Designing a nanobody against a Microgenomates nucleotidyl transferase domain

The target is a polymerase nucleotidyl transferase domain-containing protein from the Microgenomates group, possibly just one domain of it.

Target sequence: MDKTKIKKNLKIYVDRLKKTVDPEKIILFGSFASNKATKWSDIDILVVSDFKNIPEKKRDYILYDLSSGLIKNNDYQPYAITPEEYSGAKSWTIISEIKKDGVVLYSKN

Starting nanobody: QLQLVESGGGLVQAGGSMRLSCAASRNIRRDDVGWHRQAPGKQRELVAKINPVSTNYADSVKGRFTISRDNTKNTVYLQMNSLKVEDTAVYYCAAYGLSGEDPYWGQGTQVTVSS

In silico complex, binder last:
């Protein structure tokens, strides 16, 4: 697994996300954030955005489509969430775990 | 709309093993998926939970129960080993949205552990 190439591609992906969905936060989580990733591990990314003019059922597809050309062995798994859902998430949810252990790739402030 | 169907329950002697399955009508990799149980006269309790970050277990089942997921089959499993009479309950599968919104529940499967 080439961590340098994955890091370069993640920077490109973050830039595409910023241009397309104007996110509040982008957070890496799962095995890549905990340094337990293998050759087949997905790259789990939480994207916090209002997704203005993008219907809920299309959001994950649009985020995935932005990974085009960046996928080698490890597929991207984006998770769309709004700022209200992110801030209001209950303490026992995956969002609370991501807030605790995730790696922030971008934050608008 | 999400539908969840539990299977694999039945009668088993104490010390035995059983595997429960929760089949989903769509991919549930992104969901918090939990097994809950309700014994007669008791409140429903979370037994095990799985999501992309972690697994979590109730203290009463740690070391005996294992939750796992097969995303190619949209199925979450509960492997139950070293079963005790107090594990007797109806076992329910639940899937929660990312922020913990109202869950989808299965109809449940009965597990009866005889001494």
């Amino acid at each position: 697994m080439d961590k340098t190439k994955i890091k370069k591609n993640l920077k490109i992906y973050v830039d595409r996300l910023k241009k397309t969905v104007d996110p509040e936060k982008i957070i890496l989580f799962g095995s890549f954030a905990s340094n337990k990733a293998t050759k087949w591990s997905d790259i789990d990314i939480l994207v916090v955005s209002d997704f203005k003019n993008i219907p809920e059922k299309k959001r994950d597809y649009i985020l995935y489509d932005l990974s085009s050309g960046l996928i080698k062995n490890n597929d991207y798994q984006p998770y769309a969430i709004t700022p209200e859902e992110y801030s209001g998430a209950k303490s026992w949810t995956i969002i609370s775990e991501i807030k605790k252990d995730g790696v922030v790739l971008y934050s608008k402030n | 709309q999400l539908q969840l169907v539990e299977s694999g329950g039945g009668l088993v002697q104490a010390g035995g093993s059983m595997r429960l399955s929760c089949a989903a009508s769509r991919n549930i990799r992104r969901d918090d998926v939990g097994w809950h149980r309700q014994a007669p006269g008791k409140q429903r309790e979370l037994v095990a939970k799985i999501n992309p970050v972690s697994t979590n277990y109730a203290d009463s089942v740690k070391g005996r129960f294992t939750i796992s997921r097969d995303n190619t089959k949209n199925t979450v499993y509960l492997q139950m080993n070293s079963l005790k009479v107090e594990d007797t309950a109806v076992y329910y599968c639940a899937a929660y949205g990312l922020s913990g919104e109202d869950p989808y529940w299965g109809q449940g499967t009965q597990v009866t552990v005889s001494s």

The site combines hydrophobic target residues (Phe29, Leu46, Tyr79, Trp92, Ile94, Ile95) with acidic ones (Asp42, Asp44, Asp60, Glu85, Glu97). Numbering runs sequentially along each chain rather than following an antibody scheme. All structures and binding effects here are model predictions, so experiments might show something different. Each round modifies the incumbent, meaning the best design so far.

Round 1. R30D in CDR1 lowers computed binding. The binder's Arg30 forms a salt bridge with target Asp60, lies against Tyr79 and hydrogen bonds to the Pro78 backbone. The aspartate variant cannot be placed reliably, but putting an acid near Asp60 probably turns attraction into repulsion.

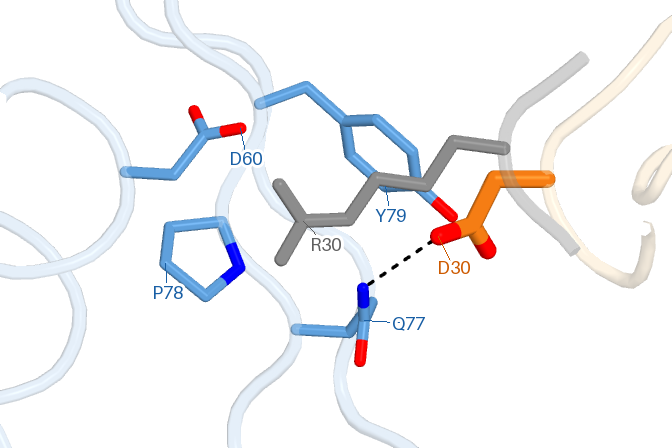
R30D beside target Asp60, Pro78 and Tyr79, with the old side chain gray, the new one orange and target residues blue. Each close-up shows one of several predicted models, with close polar atoms joined by dashes; the discussion ignores those that don't recur across predictions.

Round 2. With N51L in CDR2, computed binding goes down. The binder's Asn51 rests on target Ile94 and hydrogen bonds to Glu97. Leucine's side chain cannot make that bond, a plausible cause, although the variant's pose is uncertain.

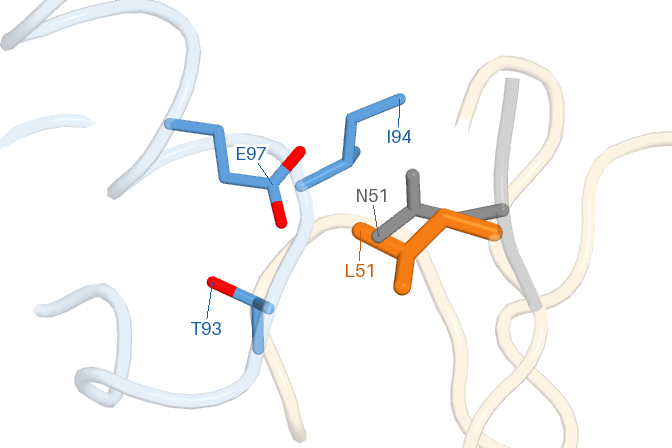
N51L near target Thr93, Ile94 and Glu97.

Round 3. P52I in CDR2 raises computed binding and becomes the incumbent. Proline touches only target Ile94, whereas isoleucine also reaches Phe29, Asp44 and Tyr79. The branched hydrocarbon likely covers this partly aromatic surface more fully. Meanwhile, binder Arg30 gains a hydrogen bond to target Gln77 and loses its packing against Asp60, though that salt bridge stays.

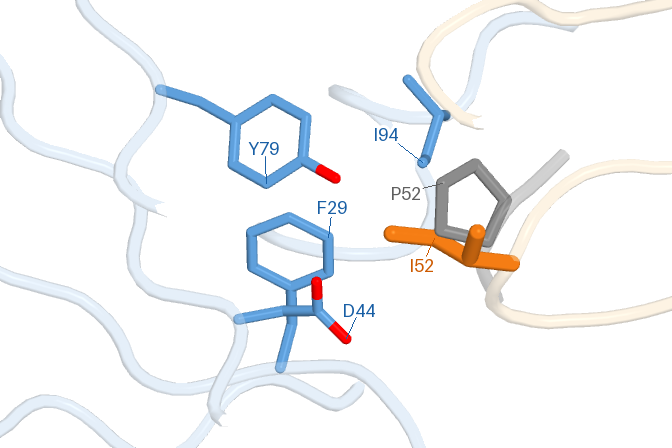
P52I among target Phe29, Asp44, Tyr79 and Ile94.

Round 4. Computed binding falls with R29P in CDR1. The binder's Arg29 forms salt bridges with target Asp42 and Asp44 and a hydrogen bond with Tyr79. No dependable pose emerges for proline, which lacks both the charge and the donor groups those interactions need.

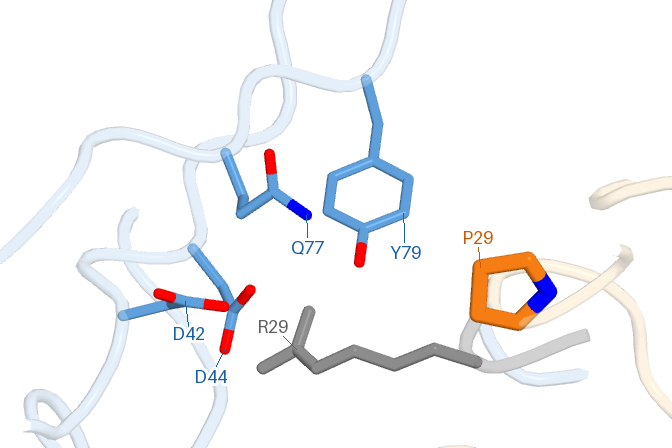
R29P with target Asp42, Asp44 and Tyr79.

Round 5. N51H sends computed binding sharply down. Histidine can donate a hydrogen bond, but its ring may not fit where asparagine meets target Ile94 and Glu97. The variant's placement is too uncertain to confirm this.

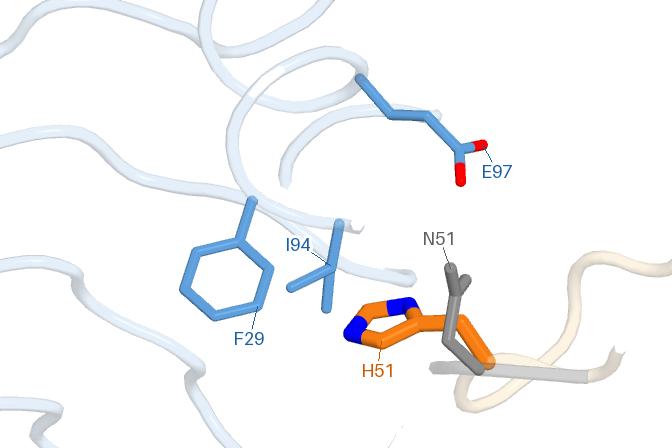
N51H, laid onto the earlier design's pose, near target Phe29, Ile94 and Glu97.

Round 6. For S54K in CDR2, computed binding drops. Lysine replaces serine's hydrogen bond to target Glu97 with a salt bridge and packing. However, binder Lys49 loses its own salt bridge to Glu97, and binder Asn51 loses its hydrogen bond. The new charge seems to displace existing partners of the same carboxylate.

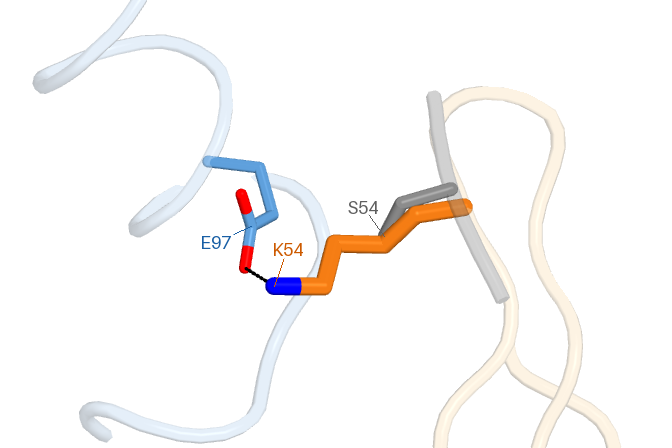
S54K next to target Glu97.

Round 7. R30K+Y96G, spanning CDR1 and CDR3, reduces computed binding. Lysine keeps arginine's contacts with target Asp60, Pro78 and Tyr79 but misses Gln77, while glycine gives up tyrosine's packing against target Trp92. Either loss could be responsible.

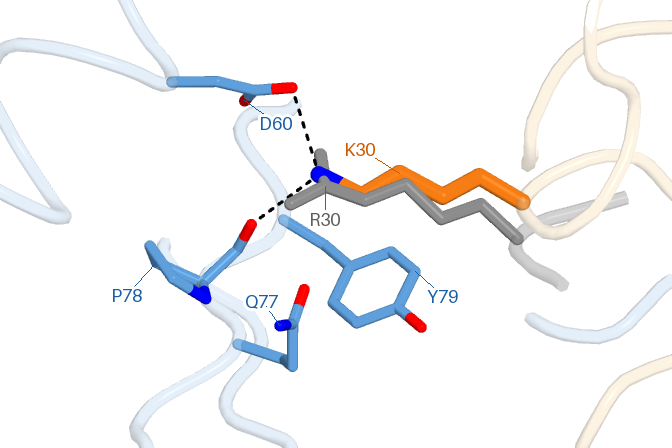
R30K with target Asp60, Gln77, Pro78 and Tyr79.

Round 8. Computed binding goes up with L98M in CDR3, which is carried forward alongside P52I. In the incumbent, leucine contacts only target Tyr79. Methionine adds Ile81, Ile94 and Ile95, plus a backbone hydrogen bond to Thr93. Its longer, flexible chain apparently fits well enough to offset binder Arg30 losing hydrogen bonds to target Gln77 and Pro78, and binder Arg29 losing packing against target Asp42.

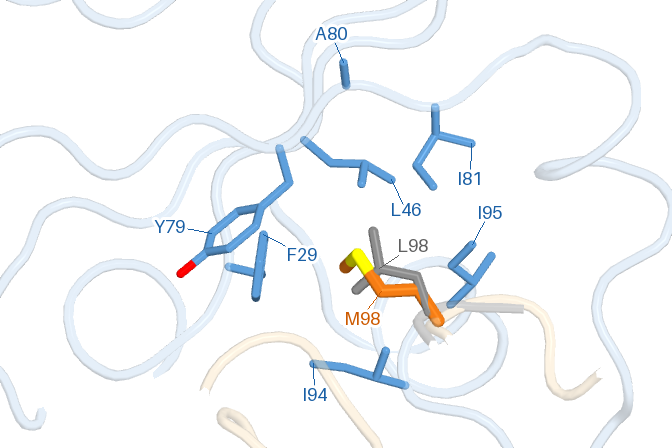
L98M among target Tyr79, Ile81, Ile94 and Ile95.

Round 9. Y96D brings a large fall in computed binding. Tyrosine lies against target Trp92, which aspartate only grazes, and binder Met98 also loses contact with target Ile81. Tryptophan's broad ring probably prefers an aromatic partner, which is consistent with the glycine variant in round 7.

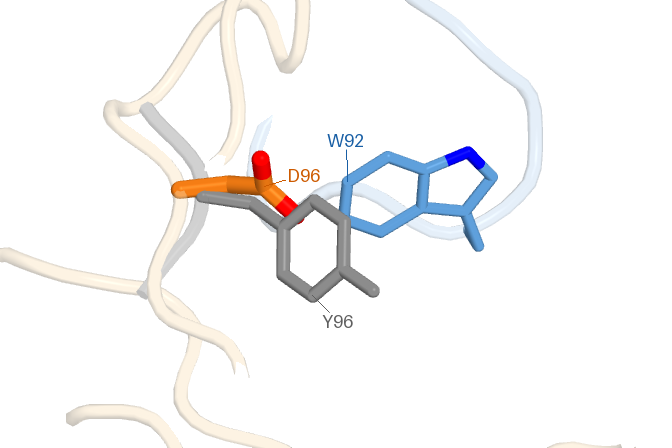
Y96D beside target Trp92.

Round 10. With S99I+G100M in CDR3, computed binding drops steeply. The binder's Ser99 touches target Glu85 and Ala89 and shares a backbone hydrogen bond with Lys90, whereas isoleucine retains only Glu85. Methionine settles against target Lys90 and Trp92, which glycine merely brushes, but binder Asp32 loses its contacts with target Thr93 and Ile94. The added bulk may shift the loop, though neither substitution is tested alone.

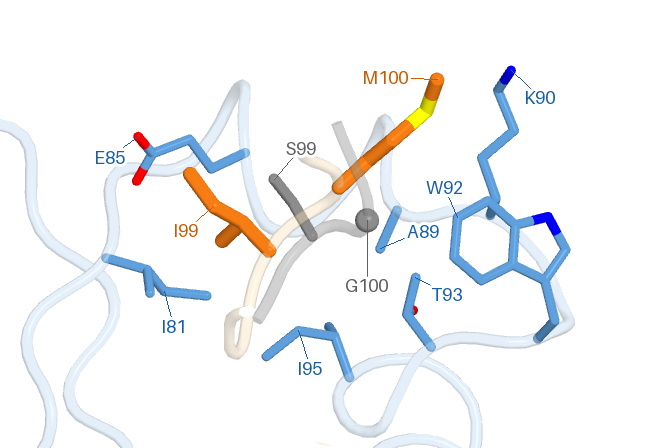
S99I+G100M near target Glu85, Ala89, Lys90 and Trp92.

Round 11. R29K+D32Y in CDR1 takes computed binding far down. In the incumbent, Arg29 bridges target Asp42 and Asp44, while binder Asp32 sits against target Trp92 and Thr93 and hydrogen bonds to the Ile94 backbone. The variant has no trustworthy pose, and this round cannot separate the two changes.

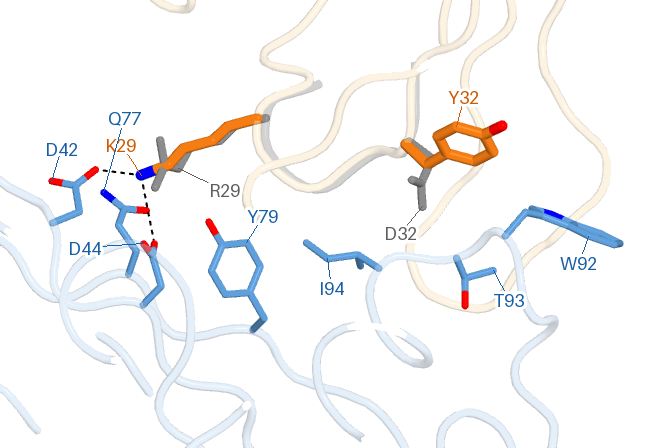
R29K+D32Y with target Asp42, Asp44, Trp92 and Ile94.

Round 12. D32Y alone also cuts computed binding heavily, again leaving the pose unresolved. Tyrosine removes a negative charge near target Glu97, but is probably too large to preserve the bond to the Ile94 backbone. This substitution could account for round 11, so the effect of R29K remains unknown.

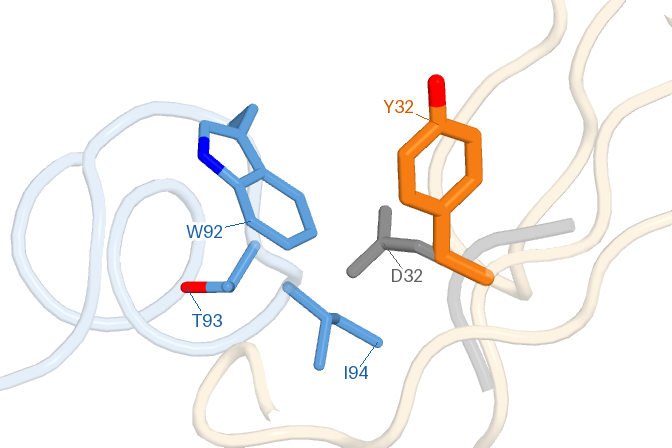
D32Y beside target Trp92, Thr93 and Ile94.

Round 13. V53L in CDR2 leaves computed binding about level and is not kept. Leucine retains valine's contacts with target Ile94 and Glu97 and adds Phe29, while binder Met98 trades target Ile81 for Leu46. The extra packing yields no clear predicted benefit.

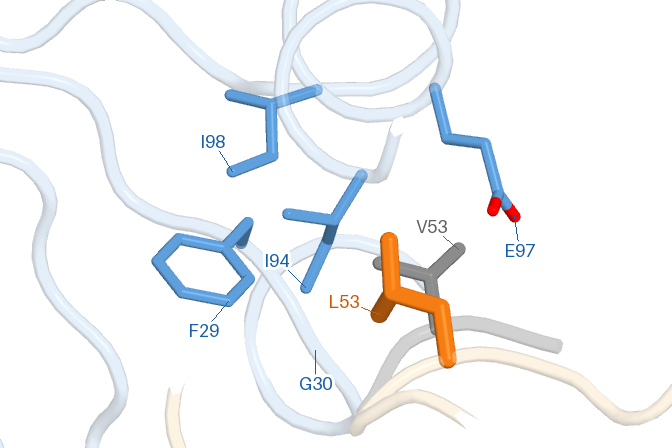
V53L near target Phe29, Ile94 and Glu97.

Round 14. Computed binding plunges with D32E+I52W, and the variant cannot be positioned with confidence. Glutamate may be too long for aspartate's bond to the target Ile94 backbone, and tryptophan may overfill isoleucine's space against target Phe29, Tyr79 and Ile94. Either or both could matter.

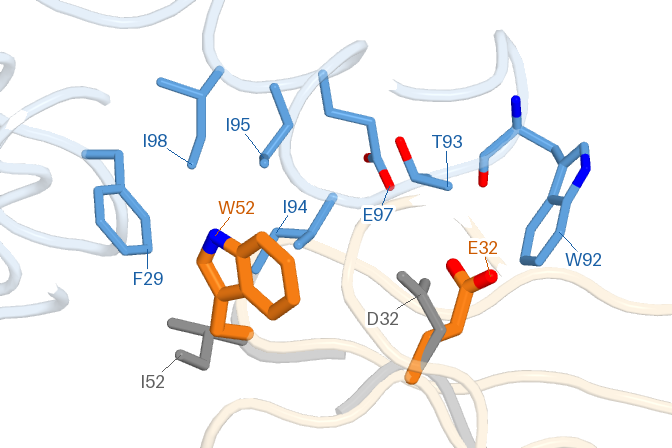
D32E+I52W, laid onto the earlier design's pose, near target Phe29, Trp92 and Ile94.

Round 15. D31Y+V53L moves computed binding up, and both substitutions join the incumbent. Leucine again reaches target Phe29, and binder Met98 gains target Leu46. Since V53L alone changes little, the binder's Tyr31 in CDR1 seems to contribute, by itself or in combination. The contacts do not explain how, as neither residue at position 31 touches the target consistently.

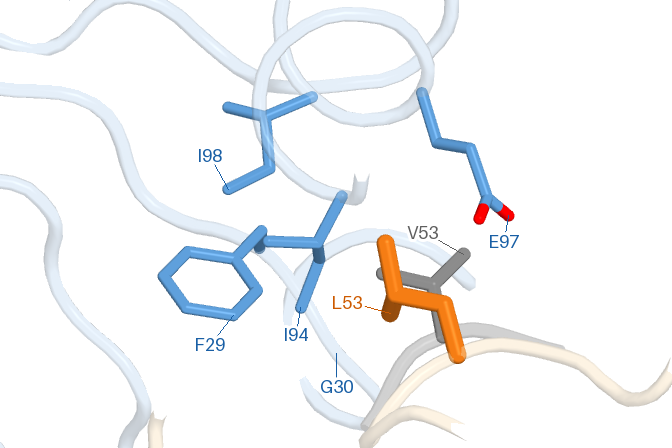
V53L with target Phe29, Ile94, Glu97 and Ile98.

Round 16. After N56Y in CDR2, computed binding is essentially unchanged, so the incumbent stands. Neither asparagine nor tyrosine makes lasting contact with the target, which may explain the indifference.

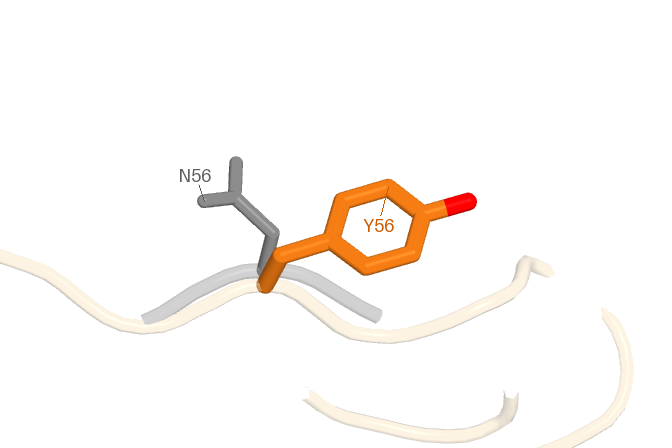
N56Y, with no target residue close enough to draw.

The best design is P52I+L98M+D31Y+V53L, from round 15. Its computed binding is far above the starting design's, and its interface is predicted with confidence.

Final sequence: QLQLVESGGGLVQAGGSMRLSCAASRNIRRYDVGWHRQAPGKQRELVAKINILSTNYADSVKGRFTISRDNTKNTVYLQMNSLKVEDTAVYYCAAYGMSGEDPYWGQGTQVTVSS

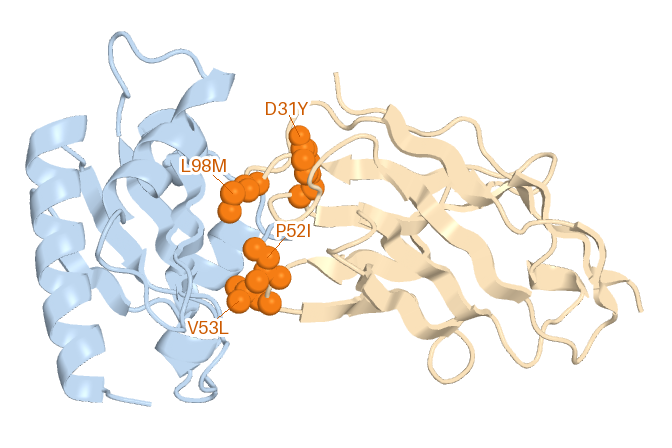
The final complex, with the target pale blue, the binder pale orange and side chains that differ from the start as orange spheres.

Against this target, the predictions favor medium-sized hydrophobic side chains over the patch around target Phe29, Tyr79 and Ile94: isoleucine at binder position 52 and methionine at 98. Leucine at 53 also fits, with a computed gain only when paired with tyrosine at 31. An aromatic residue at binder position 96 appears to suit target Trp92.

Around that patch, they favor keeping binder Arg29 for target Asp42 and Asp44, binder Arg30 for target Asp60, and binder Asp32 for the target Ile94 backbone. Target Glu97 seems well served by the binder's small polar Asn51 and Ser54, and the binder's Ser99 and Gly100 make backbone hydrogen bonds with target Lys90. The predictions argue against removing the arginine charges, replacing the ring at binder position 96 with an acid, enlarging positions 32 or 51 or the 99–100 pair, and adding a competing positive charge at 54.